# Minibinder design against an SRPBCC domain-containing protein

The target was an SRPBCC domain-containing protein from Gammaproteobacteria.

Target sequence: MKKIILGLISLGLISCASVNNEIVIEASPNEVWEVLTNTSAYAEWNPVILDPQGTFIEGGKVVMQFKEPSGKQYEIKAKVKQVVPEKLLNQYGGTWGIITFDHSYTLEQVPEGTKVTIHEDYKGLYVPFWDHSQMEVSYAKVNEALKKRVLFLKNDKS

Starting binder sequence: QNPYAGFSPEEKEAEVKEVMAAYTLLVAKLIEAAEKGDKFSKQQILDMMAEAKKTFKFIIKEILQ

Predicted structure:
């Protein structure tokens, strides 16, 4: 944990929030993971995360364009924190002390296929002044688009 | 220790601009909240302003060292 983040926590001024979205995809964790990690194909299916650049390797940098429900787009720079193939993709970024995000995709095998959980934690002084409910809408769209893409590719191969 | 270690001069310049933009946005929100007076007391806003300034100074120092 960085010195500045530790200083903010010790002063008791950090505000926190989170968002969470789950979906079940009738496909294997591998089938879901292959779509999720193929950044070059994102433009074909993902209406929220546009043009991701970089690789999902621990310590790697990823730059992407994020499209809000309003249509407004902005650049997000993330660092890959942890990768467990077919199970976990965790990224973080933002401006520490002001607002940071810690984002994960978690894949869990279930009888019906794969449960995908998108979870994001926010911390910082800006959190009380920010309406993060739009992120819940956005991540629901990501999960729905992921499901459609995975099943499209699965059925196309059959 | 220093998350900016190994940044190129170009990366440092870009990071300073991003931190300045984020700080400016936060300060604008704190001023707005002080004018409304509905969510935080004026003293709470002043404390948050002081912390934001201290955090900003520290971050800029870490980037530019």
């Amino acid at each position: 944990m960085k010195k500045i983040i530790l200083g903010l926590i010790s002063l008791g001024l950090i505000s926190c929030a989170s968002v969470n979205n789950e979906i079940v995809i009738e496909a294997s964790p591998n089938e879901v993971w292959e779509v999720l990690t193929n950044t070059s194909a994102y433009a074909e299916w993902n209406p929220v995360i546009l043009d991701p650049q970089g690789t999902f390797i621990e310590g790697g940098k990823v730059v992407m364009q994020f499209k809000e429900p309003s249509g407004k787009q902005y650049e997000i720079k993330a660092k890959v924190k942890q990768v467990v193939p077919e199970k976990l993709l965790n990224q973080y970024g933002g401006t520490w002390g002001i607002i940071t995000f810690d984002h994960s995709y978690t894949l869990e095998q279930v009888p019906e296929g794969t449960k995908v959980t998108i979870h994001e934690d926010y911390k910082g002084l800006y959190v009380p002044f920010w309406d993060h409910s739009q992120m819940e809408v956005s991540y629901a769209k990501v999960n729905e688009a992921l499901k459609k893409r995975v099943l499209f590719l699965k059925n196309d191969k059959s | 220790q220093n998350p900016y270690a190994g940044f190129s001069p170009e990366e440092k310049e870009a990071e300073v601009k991003e931190v300045m933009a984020a700080y400016t946005l936060l300060v604008a929100k704190l001023i707005e909240a002080a004018e409304k007076g509905d969510k935080f007391s004026k003293q709470q806003i002043l404390d948050m302003m002081a912390e934001a300034k201290k955090t900003f100074k520290f971050i800029i120092k870490e980037i530019l060292q």

All structures and effects described here were computed, and none has been confirmed by experiment.

1. Mutating the binder from L to E at position 26 greatly reduced predicted target engagement relative to the reference (the best design so far, here the starting one). L26, in helix 1, had rested against I98, L125, Y126 and F129, a hydrophobic patch in the target's loops. With glutamate there, the binder could not be placed reliably, probably because a charge is costly to bury among such side chains. The mutation was dropped.

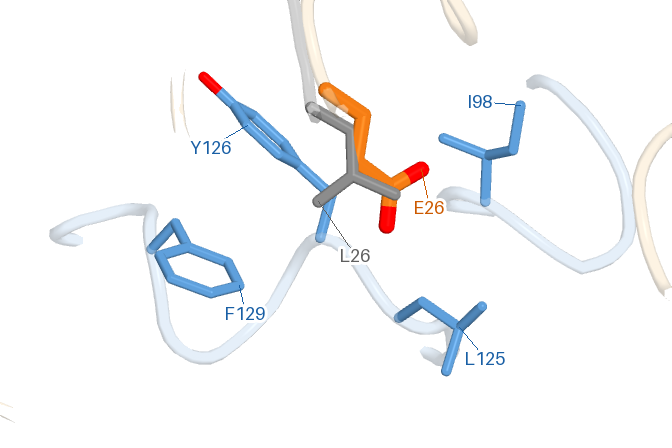
L to E at position 26 beside target I98, L125, Y126 and F129, with the old side chain in gray, the new one in orange and target residues in blue. Here and below, any dashes link polar atoms that lie close in one sampled model; the description keeps to bonds found in a majority of the models.

2. The variant with K to L at position 29, modelled with the target, was seemingly a weaker binder. K29, in helix 1, had lain against target Y126 and F129, whereas the leucine variant had no dependable pose. Lysine can lay its long carbon chain along aromatic rings while its charge stays in water, which a shorter, branched leucine may not reproduce. K29 was retained.

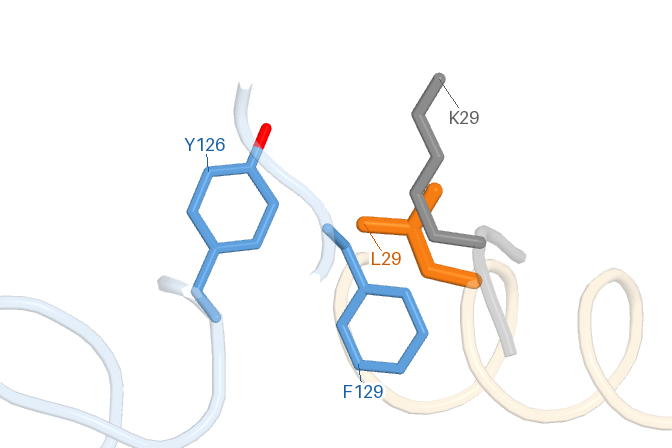
K to L at position 29, with target Y126 and F129.

3. With L to Q at position 30, predicted binding improved greatly. Both side chains contacted target F129 from helix 1, and the differences appeared in helix 2. Binder I45 gained contact with target F129, M48 with P128 and T55 with G97, while E51 lost target L8. This suggested that helix 2 had settled differently against the loops, although the contacts did not show why glutamine would cause that. The variant became the reference.

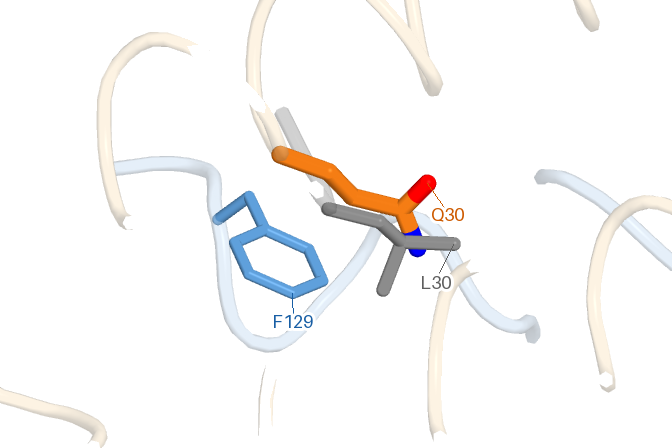
L to Q at position 30, with target F129.

4. For the variant with Q to S at position 1, the interface was predicted to bind about as well as the reference. Q1, at the binder's N-terminus, had only grazed target M1, and serine made no lasting contact. Binder K29 also lost contact with target F129, at no apparent cost. The terminal residue seemed to contribute little, and the mutation was not kept.

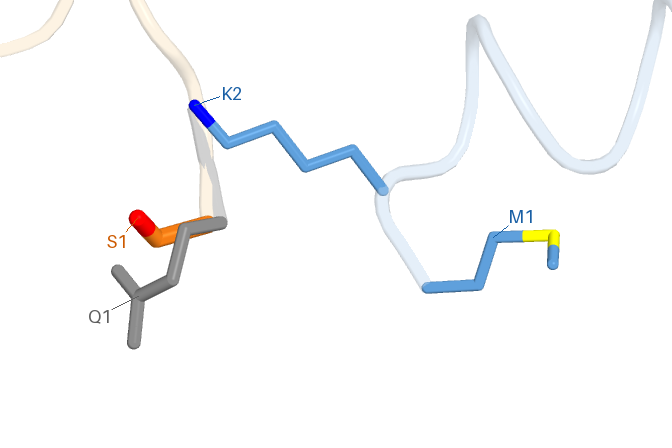
Q to S at position 1, with target M1 and K2.

5. Together, K to R at position 29, K to E at position 39, A to L at position 52 and I to V at position 59 sharply reduced predicted engagement. No reliable complex emerged. K29 had contacted target Y126 and F129, and K39, in the loop between the helices, had hydrogen-bonded to the backbone of target P128. In helix 2, A52 had brushed target L125, and I59 had brushed W96 and I98. Charge reversal at 39 or added bulk at 52 could have been responsible, but neither was tested alone. The reference stood.

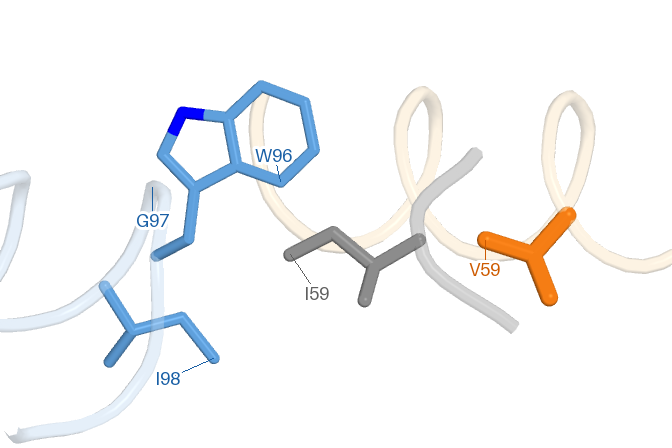
I to V at position 59, overlaid on the reference pose, with target W96, G97 and I98.

6. The variant with V to F at position 19, K to E at position 39, E to K at position 51 and A to G at position 52 was modelled as a much weaker binder. In helix 1, F19 kept valine's contact with target T95 and also reached I98. However, E39 lost the hydrogen bond to target P128, as expected of a carboxylate, which cannot donate one to a backbone carbonyl. In helix 2, K51 contacted target L13 instead of L125, and M48 lost P128. G52 still skimmed L125, though glycine tends to destabilize helices. The loosened hold on P128 was one plausible cause, and the set was discarded.

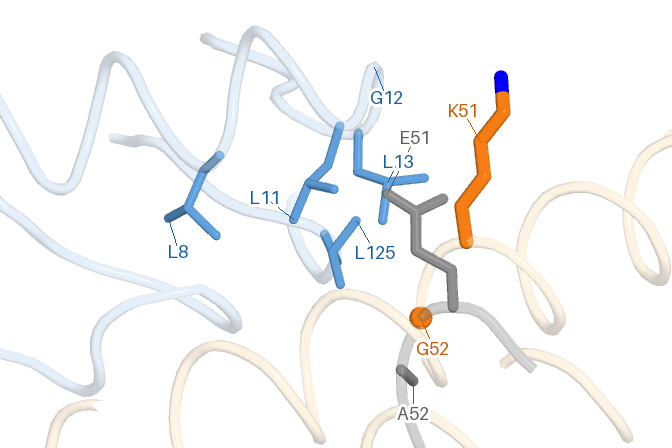
E to K at position 51 and A to G at position 52, with target L8, L11, G12, L13 and L125.

7. With E to D at position 18, predicted binding held roughly steady. Both acids formed a salt bridge from helix 1 to K77 on a target strand. The flexible lysine could presumably accommodate the shorter partner, so charge seemed to matter more than length. The reference kept E18.

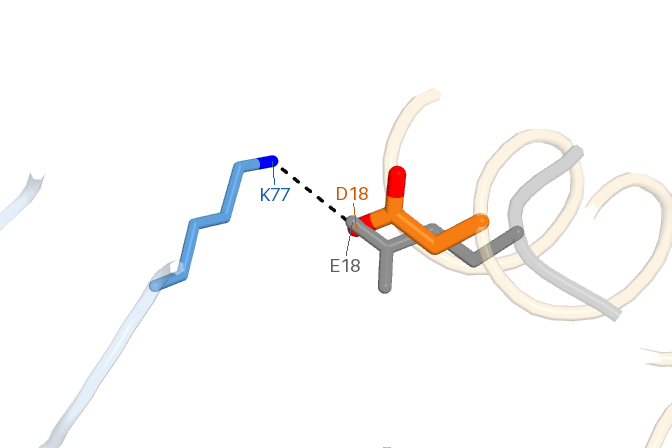
E to D at position 18, with target K77.

8. For the variant with Y to R at position 4, L to D at position 25, M to Y at position 48 and F to L at position 58, the modelled interface bound about as well as before. D25, in helix 1, kept leucine's contact with target Y126 and added a hydrogen bond to it. Y48 lay against target P128 and F129, as methionine had, while binder L26 lost F129. Positions 4 and 58 had no persistent target contact before or after. The changes may have been individually minor or may have cancelled out, and none was adopted.

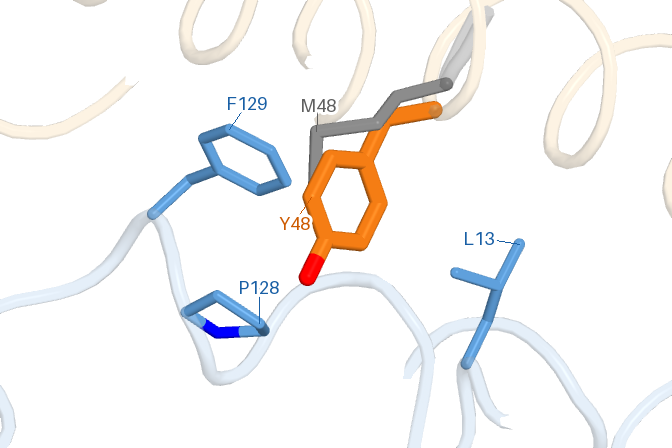
M to Y at position 48, with target L13, P128 and F129.

9. Mutating T to Y at position 55 reduced predicted engagement relative to the reference. T55, in helix 2, had sat against target G97 and L125. Tyrosine kept those contacts, reached I4, W96 and I98, and hydrogen-bonded to the W96 backbone. The wider contact did not explain the decline, although a large ring might have strained the fit of the helix. T55 stayed.

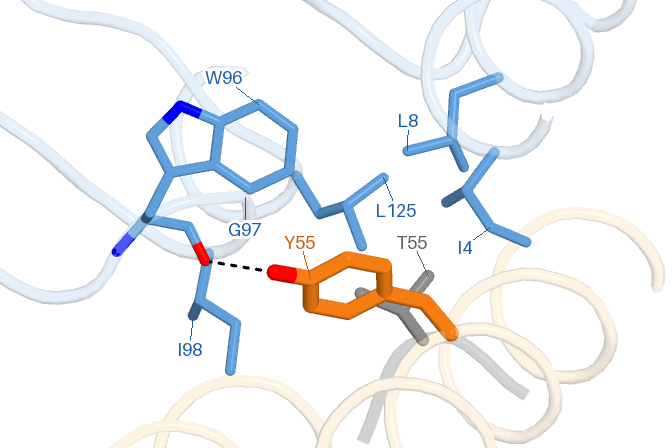
T to Y at position 55, with target I4, L8, W96, G97, I98 and L125.

10. The variant with Q to L at position 1, Q to A at position 30, A to G at position 33 and I to L at position 45 appeared in modelling to be a far weaker binder. Its placement on the target was uncertain. Q1 had been peripheral, but Q30 and A33 in helix 1 and I45 in helix 2 had all touched target F129. Shrinking two of these side chains and reshaping the third may have dismantled the pocket around that ring. The reference was unchanged.

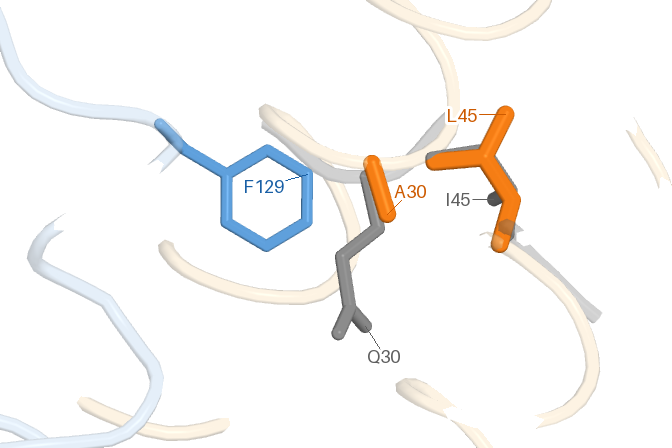
Q to A at position 30 and I to L at position 45, with target F129.

11. With E to Y at position 18, L to F at position 25, K to S at position 29 and E to Y at position 51, predicted binding worsened greatly. No convincing pose was found. Tyrosine could not replace the salt bridge to target K77, and serine lacked the reach of K29 across target Y126 and F129. Aromatic rings also replaced L25 beside target Y126 and E51 beside target L125. Any of these might have contributed, and all were dropped.

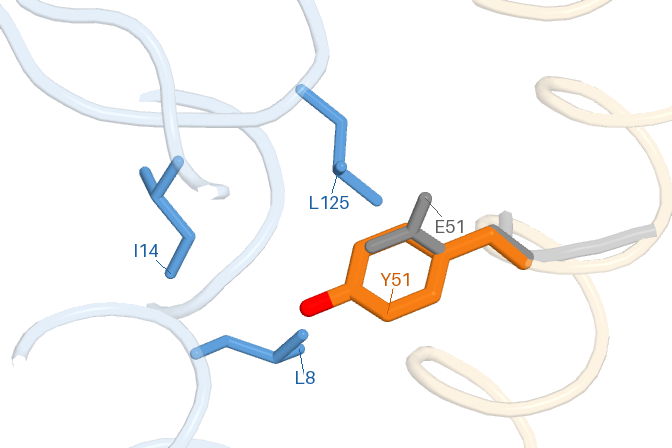
E to Y at position 51, overlaid on the reference pose, with target L8, I14 and L125.

12. For the variant with Y to V at position 4, A to S at position 22, F to H at position 40 and E to W at position 62, the interface was predicted to bind far worse. A22, in helix 1, had nestled against target T95 and I98, and serine kept I98 while hydrogen-bonding to T95. The loop residue F40 had pressed against target P128 and F129, which histidine only grazed. Binder K29 and I45 also lost F129. Position 4 stayed clear of the target, and W62 made slight new contact with target W96. Poorer enclosure of F129 seemed a likely cause, though it was not isolated, and the variant was rejected.

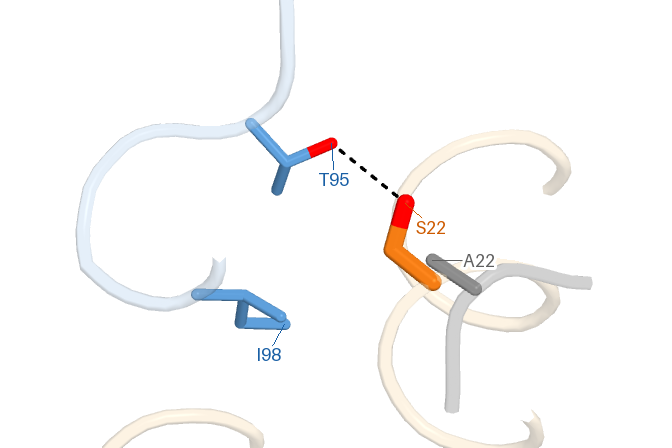
A to S at position 22, with target T95 and I98.

13. Combining L to M at position 26, M to D at position 48, F to Y at position 58 and I to L at position 59 strongly reduced predicted engagement. The binder had no well-defined position. Methionine changed the shape offered to target I98, L125, Y126 and F129, and aspartate put a charge where M48 had met target P128 and F129. F58 had lacked a stable contact, and I59 had only lightly touched target W96 and I98. The charge at 48 was a reasonable but unproven suspect. Nothing was carried forward.

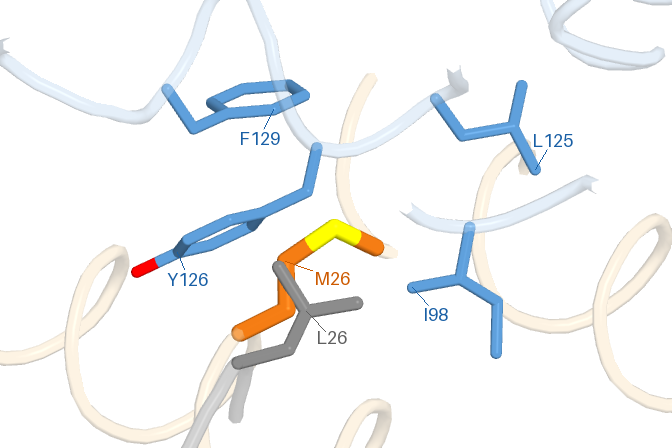
L to M at position 26, with target I98, L125, Y126 and F129.

14. The variant with Y to W at position 23, K to Y at position 29, A to L at position 52 and T to L at position 55 was computed to be a much weaker binder. It gave no trustworthy pose. In helix 1, Y23 had skimmed target I98, and K29 had covered Y126 and F129. In helix 2, A52 and T55 had both faced target L125. Every replacement was bulkier, so crowding may have kept the helices from seating. The reference remained.

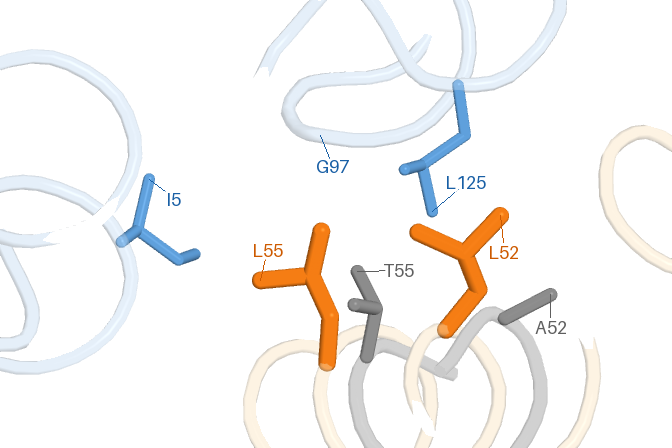
T to L at position 55 and A to L at position 52, overlaid on the reference pose, with target I5, G97 and L125.

15. With L to T at position 25, L to I at position 26, A to W at position 33 and E to Q at position 51, predicted binding fell sharply. The complex could not be modelled with confidence. L25 had contacted target Y126, and L26 the whole hydrophobic patch. Their β-branched replacements suit a helix less well, and tryptophan may not have fitted where A33 met target F129. Glutamine removed the charge of E51 beside target L125. These effects could not be separated, and the set was dropped.

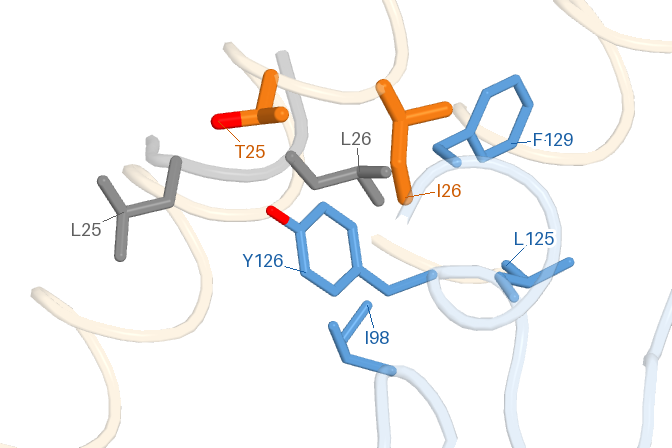
L to I at position 26 and L to T at position 25, with target I98, L125, Y126 and F129.

16. For the variant with M to K at position 20, Q to I at position 30, M to Y at position 48 and E to M at position 62, the interface was predicted to bind better. I30 kept the contact with target F129, and Y48 kept those with target P128 and F129, while binder L26 and I45 lost F129. Positions 20 and 62 had no sustained target contact in either form. Isoleucine and tyrosine may have fitted the proline and phenyl rings more snugly, but Y48 had also been in the neutral set of trial 8, and no single mutation could be credited. All four entered the new reference.

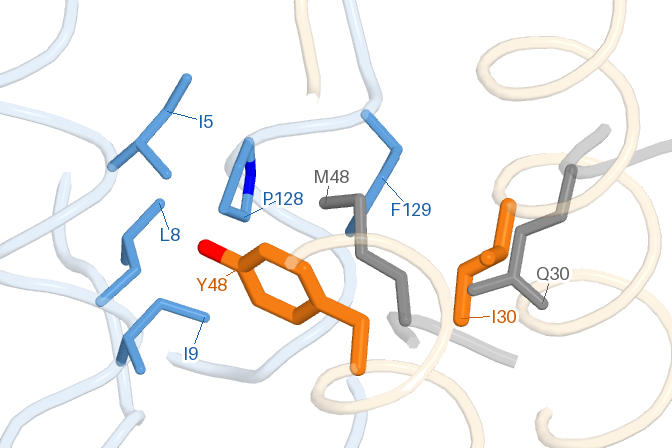
M to Y at position 48 and Q to I at position 30, with target I5, L8, I9, P128 and F129.

17. Together, P to L at position 3, Q to S at position 44, A to N at position 52 and T to V at position 55 greatly reduced predicted engagement. The binder's placement became unreliable. P3 and Q44 had made no regular target contact, while A52 had brushed target L125 and T55 had rested against G97 and L125. Asparagine added polar bulk and valine removed a hydroxyl, either of which might have disturbed this close approach. The reference was retained.

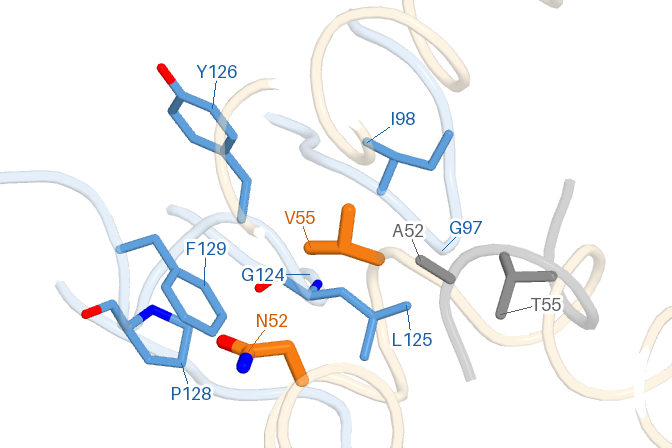
T to V at position 55 and A to N at position 52, overlaid on the reference pose, with target G97, I98, L125, Y126, P128 and F129.

The best design overall came from trial 16. It had a confidently modelled interface and was predicted to bind far better than the start, from which it differed by M to K at position 20, L to I at position 30, M to Y at position 48 and E to M at position 62.

Final binder sequence: QNPYAGFSPEEKEAEVKEVKAAYTLLVAKIIEAAEKGDKFSKQQILDYMAEAKKTFKFIIKMILQ

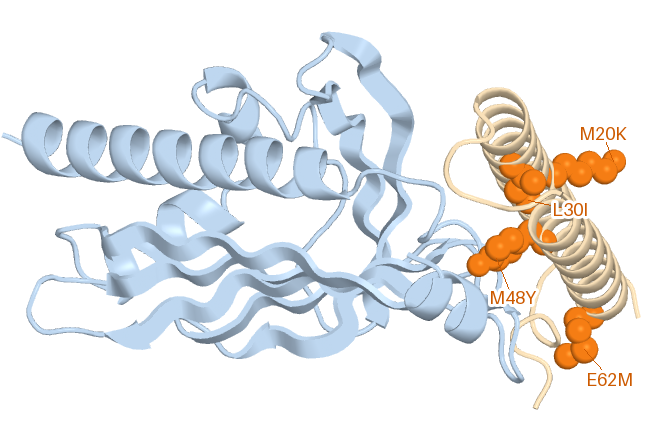
The final complex, with the target in pale blue, the binder in pale orange and side chains that differ from the start as orange spheres.

The predictions favored a binder that enclosed the target's hydrophobic loops. Binder L26 lay against target I98, L125 and Y126, with K29 across Y126 and F129. Binder I30, A33, F40 and Y48 surrounded F129, with F40 and Y48 also covering P128 and K39 hydrogen-bonding to its backbone. Position 30 did well with glutamine or isoleucine, and position 48 with methionine or tyrosine. Along the neighboring target loop, binder V19 and A22 met T95, T55 met G97, and F58 and I59 met W96, while E51 lay against target L13 and L125. Binder E11 and E18 formed salt bridges to target K61 and K77, and either acid served at 18.

The predictions argued most directly against glutamate at 26, leucine at 29 and tyrosine at 55, each tested alone. Mixed sets gave weaker grounds for keeping alanine at 33 and 52, lysine at 39 and phenylalanine at 40, and for avoiding an acid at 48. Every variant that changed L26, K29, A52 or T55 was predicted to bind worse, even when it added contacts.